Designing a minibinder against a WXG100 family protein

A phenylalanine sits midway along a helical surface of the target, a WXG100 family type VII secretion target from Amycolatopsis. Around its ring lie small residues and charged side chains, with a second phenylalanine and a short loop farther along. The binder is a 68-residue minibinder with two helices. All structures and binding effects described here are computed predictions, and none is measured.

Target sequence: MDASPDGGTEAAATTFAARAQEATRNLYRQASGLDGGGGLGSAAEVSEVLASLRLLTENVGRSLPELGAWLERRMCAGDLPQREFDAITRSVFDAASALARAQNLTMQLSQELGAAEVASRELMA

Starting binder: MTEKERRRRLFDENYDEAGERMADIIRSFAELNPPEDPEKLRKFLDIAKKRADKFMDDYSAFLEELYL

Predicted structure:
């Protein structure tokens, strides 16, 4: 499988997360007109952006449990620091708790973005 | 399906999923740390049981506020 368009290095999870952060920052700059940009050009463009943001938030929400699962597997394998076992165990459960709450919030966000998309389509006529 | 029914289903699905995740964490530890160190397993299970119970209580309250 050809995994890299730049031909040099396989992409890592942190690279994908950084690209998502940068892309959404650029969306904010474009939509707000920062740097003299034209903003958004039509209600159709707004609807397309909302649809893409809905899918993005769904992907974020699906990724969060995988991050928690990775931490729990590393804890169970003894690969985390050999410090206080109690503290490491508590930290992994606390991270899992925060990630579960975050996952639920991304699902709510995705639903509201979908509602905004549907409403914005009425402006395209 | 009514909005109230949909919210209740979301609550139930998220609560049940979290319970399964708590069980999965405990099972994964037992599978990856065979009983050559029973004191480590016992200590983990004691902490994990207490943290999982607290998590489920807190998560239930969070889900109630969010969906219900």
């Amino acid at each position: 499988m050809d995994a890299s368009p730049d031909g040099g290095t396989e992409a890592a999870a942190t690279t994908f997360a950084a690209r998502a952060q940068e892309a959404t920052r650029n969306l904010y700059r474009q939509a707000s007109g920062l740097d003299g940009g034209g903003g958004l050009g039509s209600a159709a463009e707004v609807s397309e952006v909302l649809a893409s943001l809905r899918l993005l938030t769904e992907n974020v929400g699906r990724s969060l449990p995988e991050l928690g699962a990775w931490l729990e597997r590393r804890m169970c394998a003894g690969d985390l620091p050999q410090r206080e076992f109690d503290a490491i165990t508590r930290s992994v459960f606390d991270a899992a708790s925060a990630l579960a709450r975050a996952q639920n919030l991304t699902m709510q966000l995705s639903q509201e973005l979908g509602a905004a998309e549907v409403a914005s389509r009425e402006l395209m006529a | 399906m009514t909005e109230k029914e949909r919210r209740r289903r979301l609550f139930d699905e998220n609560y049940d999923e979290a319970g399964e995740r708590m069980a999965d964490i405990i099972r994964s530890f037992a599978e990856l740390n065979p009983p050559e160190d029973p004191e480590k397993l016992r200590k983990f299970l004691d902490i994990a049981k207490k943290r999982a119970d607290k998590f489920m209580d807190d998560y239930s309250a969070f889900l109630e506020e969010l969906y219900l």

Each candidate places mutations in the template, meaning the best binder so far. Initially this is the starting design, which has no reliable modelled position on the target.

Candidate 1, p.Ile47Lys, shows about the same predicted affinity as the template and is not kept. A branched hydrocarbon in binder helix 2 becomes a flexible, positively charged side chain. Neither version docks convincingly, so the tie says little about this position.

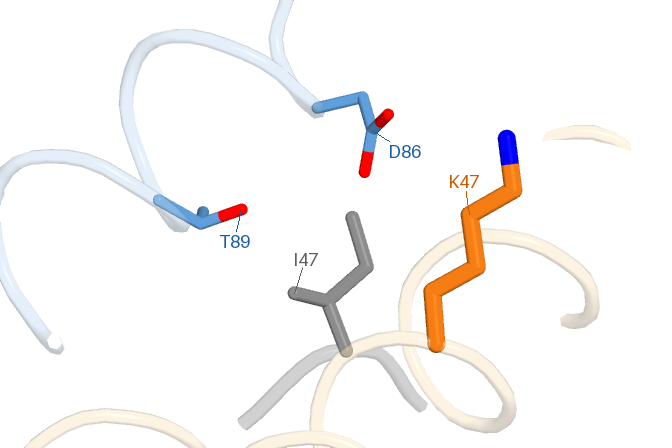
The p.Ile47Lys site, with the old side chain in gray, the new one in orange and target Asp86 and Thr89 in blue. Dashes in these pictures mark polar contacts in a single prediction; the text goes by what most predictions agree on, which may be fewer bonds.

Candidate 2, p.Ile25Lys, hurts predicted binding. The same exchange now falls in helix 1. Losing a hydrophobic surface may be the cost, although there are no trustworthy contacts to confirm it.

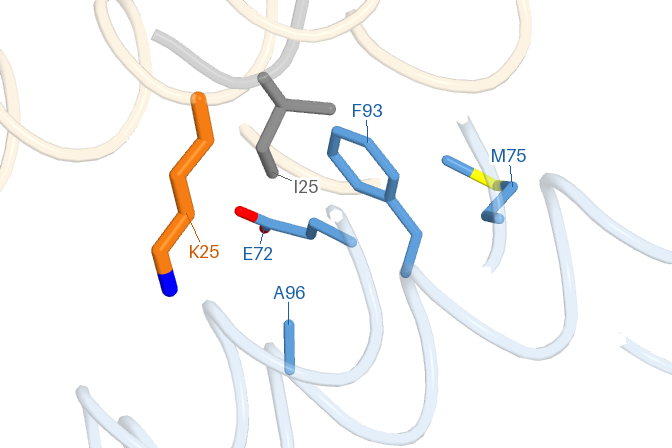
The p.Ile25Lys site with target Glu72, Met75, Phe93 and Ala96.

Candidate 3, p.Ala52Glu/p.Phe55Val, loosens the binder's modelled hold. Helix 2 gains a negative charge and loses an aromatic ring. Either could reduce hydrophobic packing, but the complex remains too uncertain to tell.

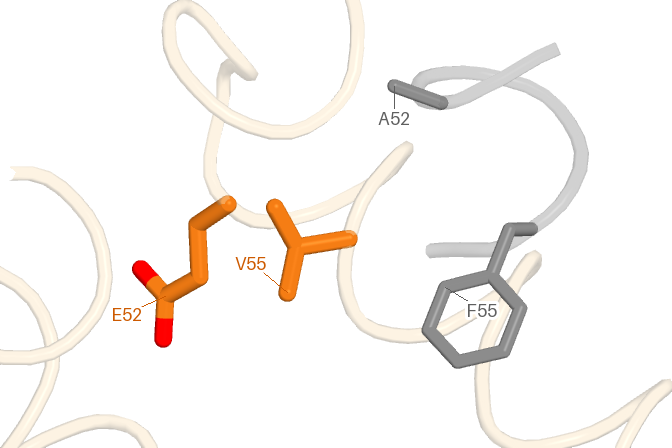
The p.Ala52Glu/p.Phe55Val sites, with the old binder laid onto the new pose and no target residue near enough to draw.

Candidate 4, p.Tyr59Ser, is expected to weaken binding. Serine keeps a hydroxyl at this helix 2 position but lacks the ring and reach of tyrosine. With no settled interface to inspect, we can only infer that size matters here.

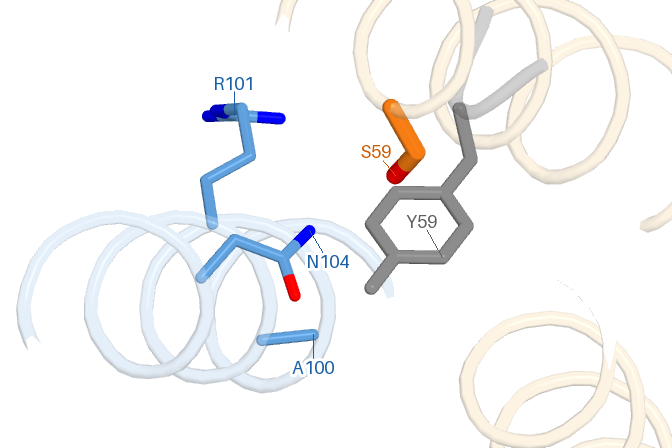
The p.Tyr59Ser site with target Ala100, Arg101 and Asn104.

Candidate 5, p.Lys40Ile/p.Phe44Lys, is probably a worse binder, according to the prediction. In effect, a positive charge moves one turn along helix 2, and an aromatic group is traded for an aliphatic one. The binder's placement is still unresolved, so contacts offer no explanation.

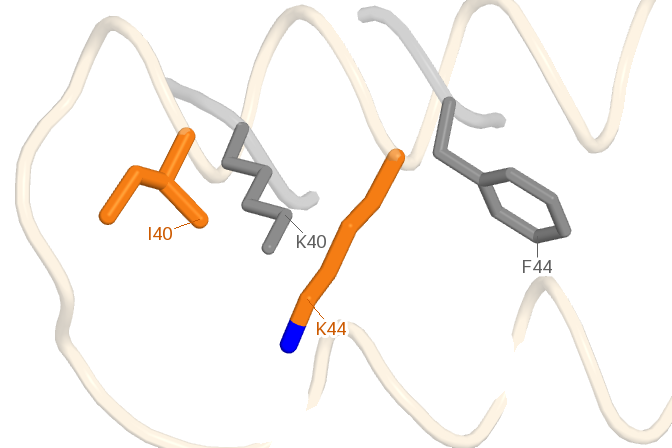
The p.Lys40Ile/p.Phe44Lys sites, with the old binder laid onto the new pose and no target residue within drawing range.

Candidate 6, p.Arg9Leu/p.Lys43Tyr, is predicted to bind more strongly than the template. A well-defined complex now appears. In helix 2, Tyr43 rests against target Gln82, while Leu9 in helix 1 makes no consistent contact. A broad ring plausibly suits the flat glutamine amide, but an indirect contribution from Leu9 cannot be excluded. Both mutations enter the template.

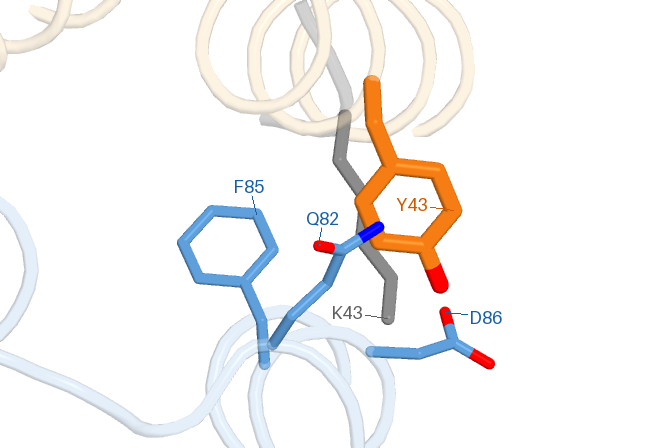
The p.Lys43Tyr site with target Gln82, Phe85 and Asp86.

Candidate 7, p.Ser28Leu/p.Phe29Asn/p.Arg51Ile, brings a decline in predicted affinity. In the template's helix 1, Ser28 and Phe29 lie against target Cys76, and Phe29 also meets target Phe85. Arg51 in helix 2 forms a salt bridge with target Asp86 and leans on target Arg90 and Phe93, despite the nearby like charge. The candidate no longer docks reliably. Removing the ring or the salt bridge could explain this, as could crowding at position 28.

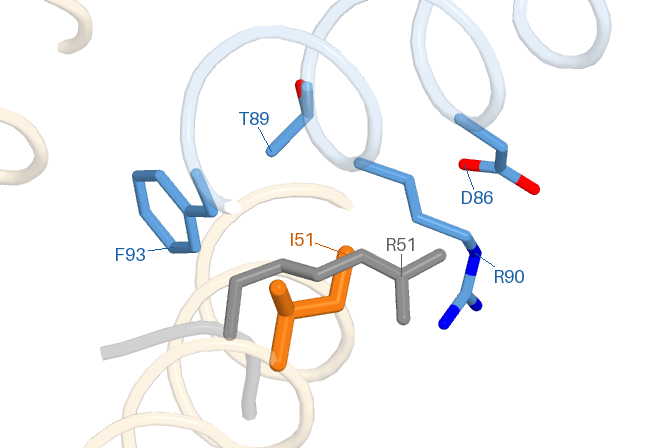
The p.Arg51Ile site with target Asp86, Thr89, Arg90 and Phe93.

Candidate 8, p.Asn33Tyr/p.Lys40Arg, hurts computed binding severely. Asn33, in the binder's loop, only grazes target Cys76, and Lys40 is just within reach of target Asp79, Leu80 and Gln82. Both replacements are bulkier, but such light contacts do not readily explain why the complex loses its definition.

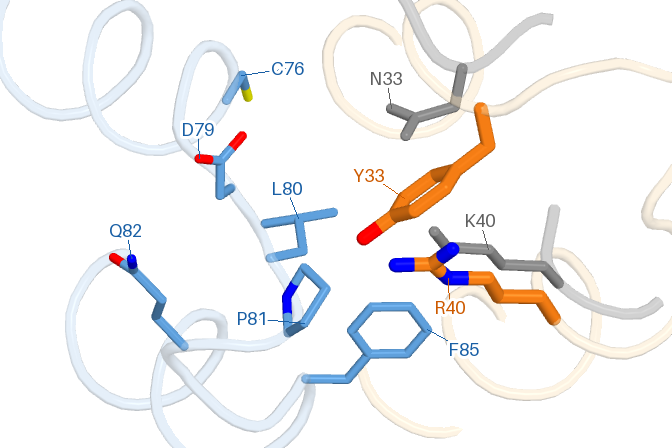
The p.Asn33Tyr/p.Lys40Arg sites with target Cys76, Asp79, Leu80, Pro81, Gln82 and Phe85.

Candidate 9, p.Ile47Val/p.Ala48Leu, makes the modelled hold far looser. In the template, Ile47 sits against target Phe85 and Asp86, while its neighbour Ala48 scarcely reaches target Phe93. One side chain shrinks as the other grows, and the placement becomes uncertain. Lost packing at position 47 is one possible cause, but the two effects cannot be separated.

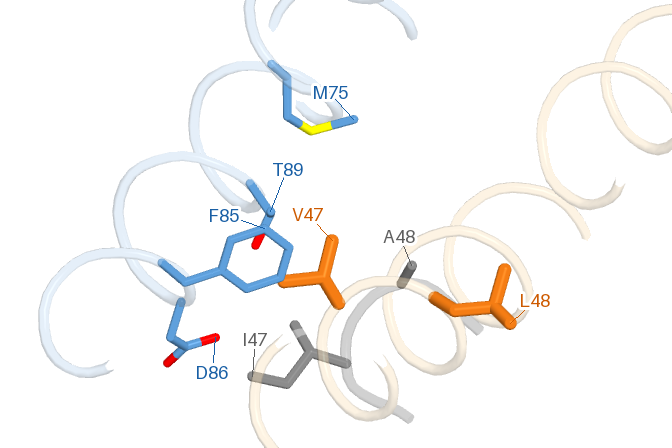
The p.Ile47Val/p.Ala48Leu sites, laid onto the template's pose, with target Met75, Phe85, Asp86 and Thr89.

Candidate 10, p.Ala52Val/p.Phe62Tyr, is expected to weaken binding greatly. Along the template's helix 2, Ala52 touches target Phe93, and Phe62 lies across target Arg101, Asn104 and Leu105. No dependable arrangement survives the mutations. Valine is bulkier than alanine and less suited to a helix, while tyrosine adds a hydroxyl that may lack a partner, so either could disturb a close fit.

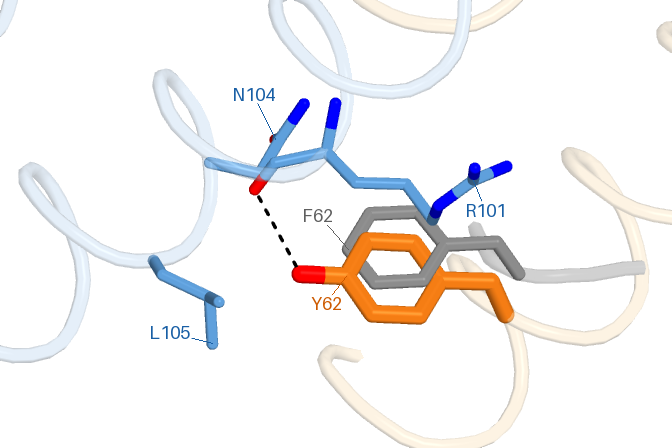
The p.Phe62Tyr site with target Arg101, Asn104 and Leu105.

Candidate 11, p.Leu32Phe/p.Phe44Tyr, is predicted to be a worse binder. In the template, Leu32 at the end of helix 1 contacts target Cys76, and Phe44 contacts target Gln82 and Phe85. Larger side chains may fit poorly here, although the candidate's own contacts cannot be established.

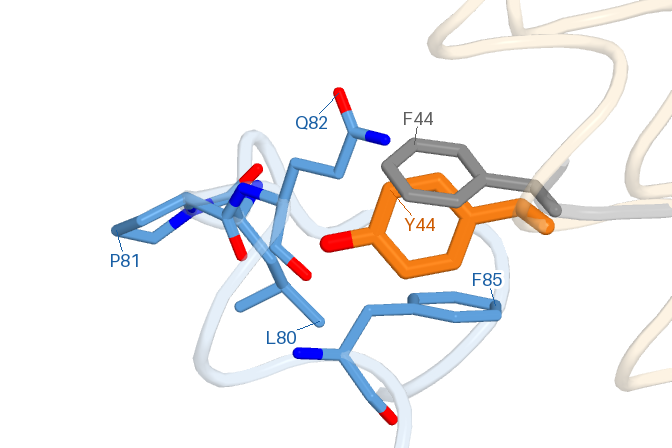
The p.Phe44Tyr site, laid onto the template's pose, with target Leu80, Pro81, Gln82 and Phe85.

Candidate 12, p.Arg6Leu/p.Tyr43His/p.Tyr59Thr, is computed to bind far more weakly than the template. Beforehand, Arg6 in helix 1 brushes target Gln111, Tyr43 rests on target Gln82, and Tyr59 covers target Ala100 while hydrogen bonding to target Asn104. Afterwards the binder has no clear placement. Shortening both tyrosines probably removes useful packing, consistent with the serine result at position 59.

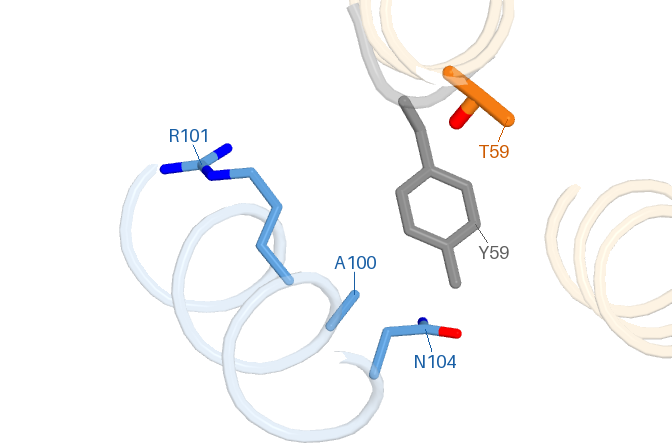
The p.Tyr59Thr site, laid onto the template's pose, with target Ala100, Arg101 and Asn104.

Candidate 13, p.Asn14Glu, brings a large decline in predicted affinity. Asn14 in helix 1 hydrogen bonds to target Asn104, whereas the glutamate version cannot be placed reliably. Glutamate is longer and negatively charged, so the penalty may come from what is introduced more than from the bond that is lost.

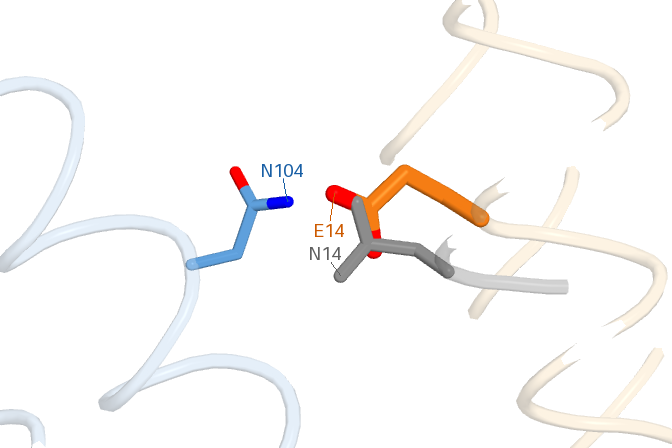
The p.Asn14Glu site with target Asn104.

Candidate 14, p.Phe29Tyr, helps predicted binding and becomes the template. Tyrosine keeps the ring's contacts with target Cys76 and Phe85. Elsewhere, binder Ile25 gains contact with target Phe93, and binder Asn14 loses its hydrogen bond to target Asn104, which therefore seems dispensable. The new hydroxyl has no evident bonding partner on the target, so a small shift in the binder's seating may account for the gain.

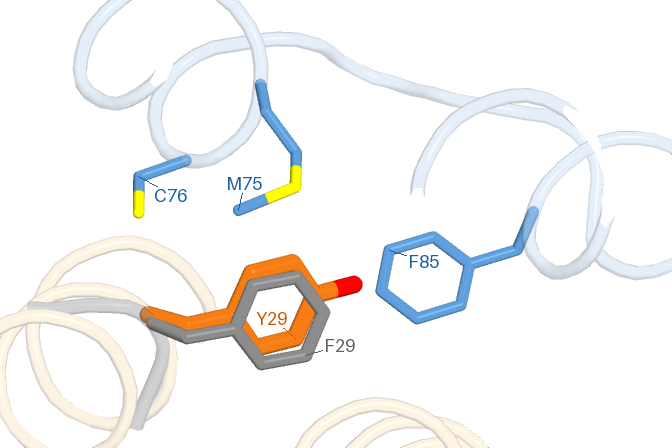
The p.Phe29Tyr site with target Met75, Cys76 and Phe85.

Candidate 15, p.Asn33Gln/p.Tyr59Phe, greatly loosens the predicted hold. In the current template, Asn33 hydrogen bonds to the backbone of target Cys76, and Tyr59 to target Asn104. Glutamine moves the amide outward by one carbon, and phenylalanine lacks the hydroxyl. Disturbing two widely separated bonds may be why the docking becomes uncertain, but neither mutation can be blamed alone.

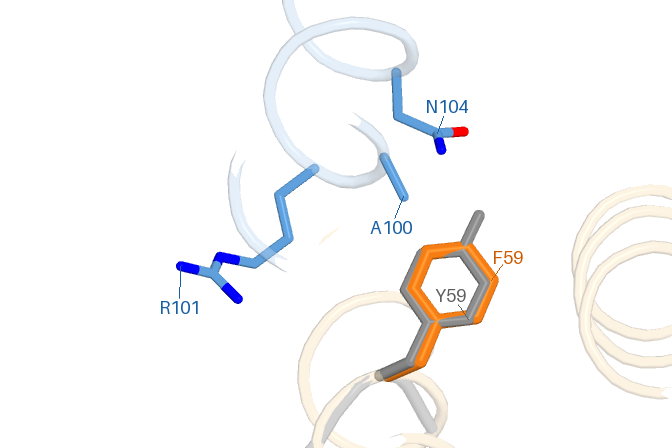
The p.Tyr59Phe site, laid onto the template's pose, with target Ala100, Arg101 and Asn104.

Candidate 16, p.Leu32Lys/p.Phe44Lys/p.Ala48Leu, is expected to improve binding greatly, and all three mutations join the template. Lys44 retains the contacts that phenylalanine makes with target Gln82 and Phe85, and adds a salt bridge to target Asp79 and a hydrogen bond to the backbone of target Leu80. Its hydrocarbon stem can pack while its charged tip reaches the target's loop. Where Ala48 only skims target Phe85 and Phe93, Leu48 nestles among both rings and target Met75 and Thr89. Lys32, by contrast, keeps only a glancing contact with target Cys76.

Positions 44 and 48 are the likely contributors, although neither is tested alone. Notice that Lys44 and Leu48 also occur in candidates 5 and 9, respectively, both predicted losses. A mutation's value cannot be read from one combination on one template.

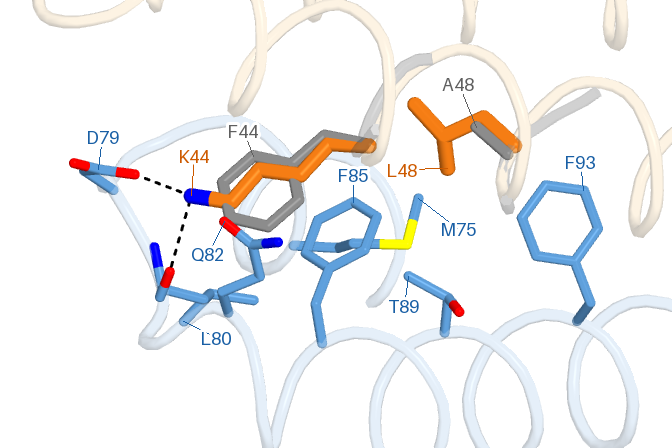
The p.Phe44Lys/p.Ala48Leu sites with target Met75, Asp79, Leu80, Gln82, Phe85, Thr89 and Phe93.

Candidate 17, p.Arg21Gln/p.Tyr59Phe, is probably neutral for predicted binding, and the template stays as it is. In helix 1, the salt bridge from Arg21 to target Glu72 becomes a hydrogen bond from Gln21. Phe59 still covers target Ala100 but gives up the bond to target Asn104. In this template the ring appears to matter more than its hydroxyl. That casts suspicion on p.Asn33Gln in candidate 15, although the templates differ.

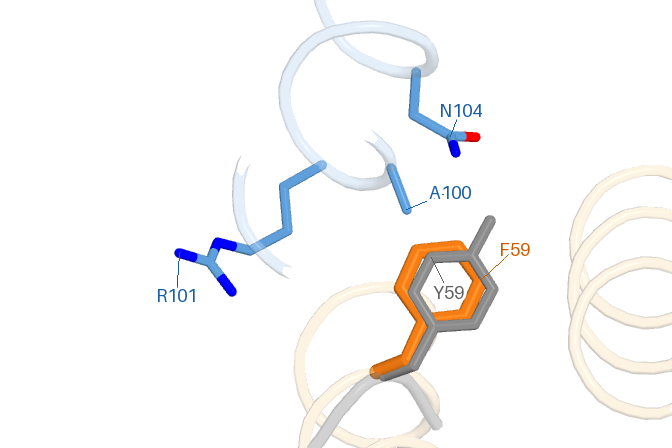
The p.Tyr59Phe site with target Ala100, Arg101 and Asn104.

The best design overall is candidate 16, which has a well-defined modelled interface and is predicted to bind far better than the start. It carries p.Arg9Leu/p.Phe29Tyr/p.Leu32Lys/p.Lys43Tyr/p.Phe44Lys/p.Ala48Leu.

Final binder: MTEKERRRLLFDENYDEAGERMADIIRSYAEKNPPEDPEKLRYKLDILKKRADKFMDDYSAFLEELYL

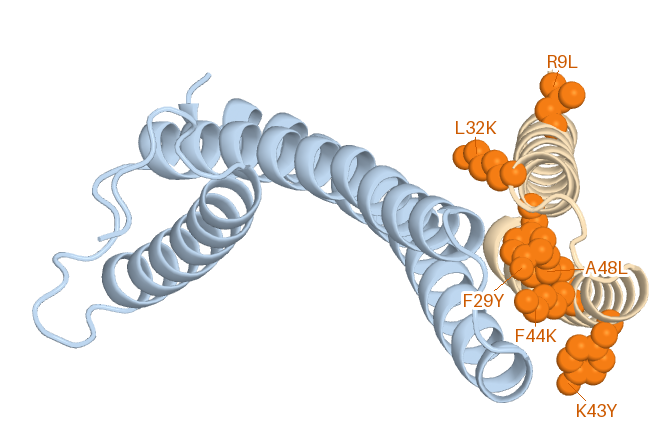
The whole final complex, with the target in pale blue, the binder in pale orange and side chains that differ from the start as orange spheres.

For this target, the predictions favor hydrophobic cover over its two phenylalanines. Binder Tyr29, Ile47 and Leu48 meet target Phe85, while binder Met22, Ile25, Leu48 and Phe55 surround target Phe93. Around that core they favor complementary polar groups: Lys44 for target Asp79, Arg51 for target Asp86, a hydrogen bond donor at position 21 for target Glu72, and the short amide of Asn33 for the backbone of target Cys76. A tyrosine at binder position 43 suits target Gln82. At the far end, binder rings at 59 and 62, together with Leu66 and Tyr67, cover the target helix from Ala100 to Gln108.

The predictions disfavor lysine at binder position 25, glutamate at 14 and a small side chain at 59. More tentatively, since the evidence comes from combined mutations, they argue against enlarging binder residues 33 and 52, removing the rings at 29 and 55, or giving up the arginine at 51.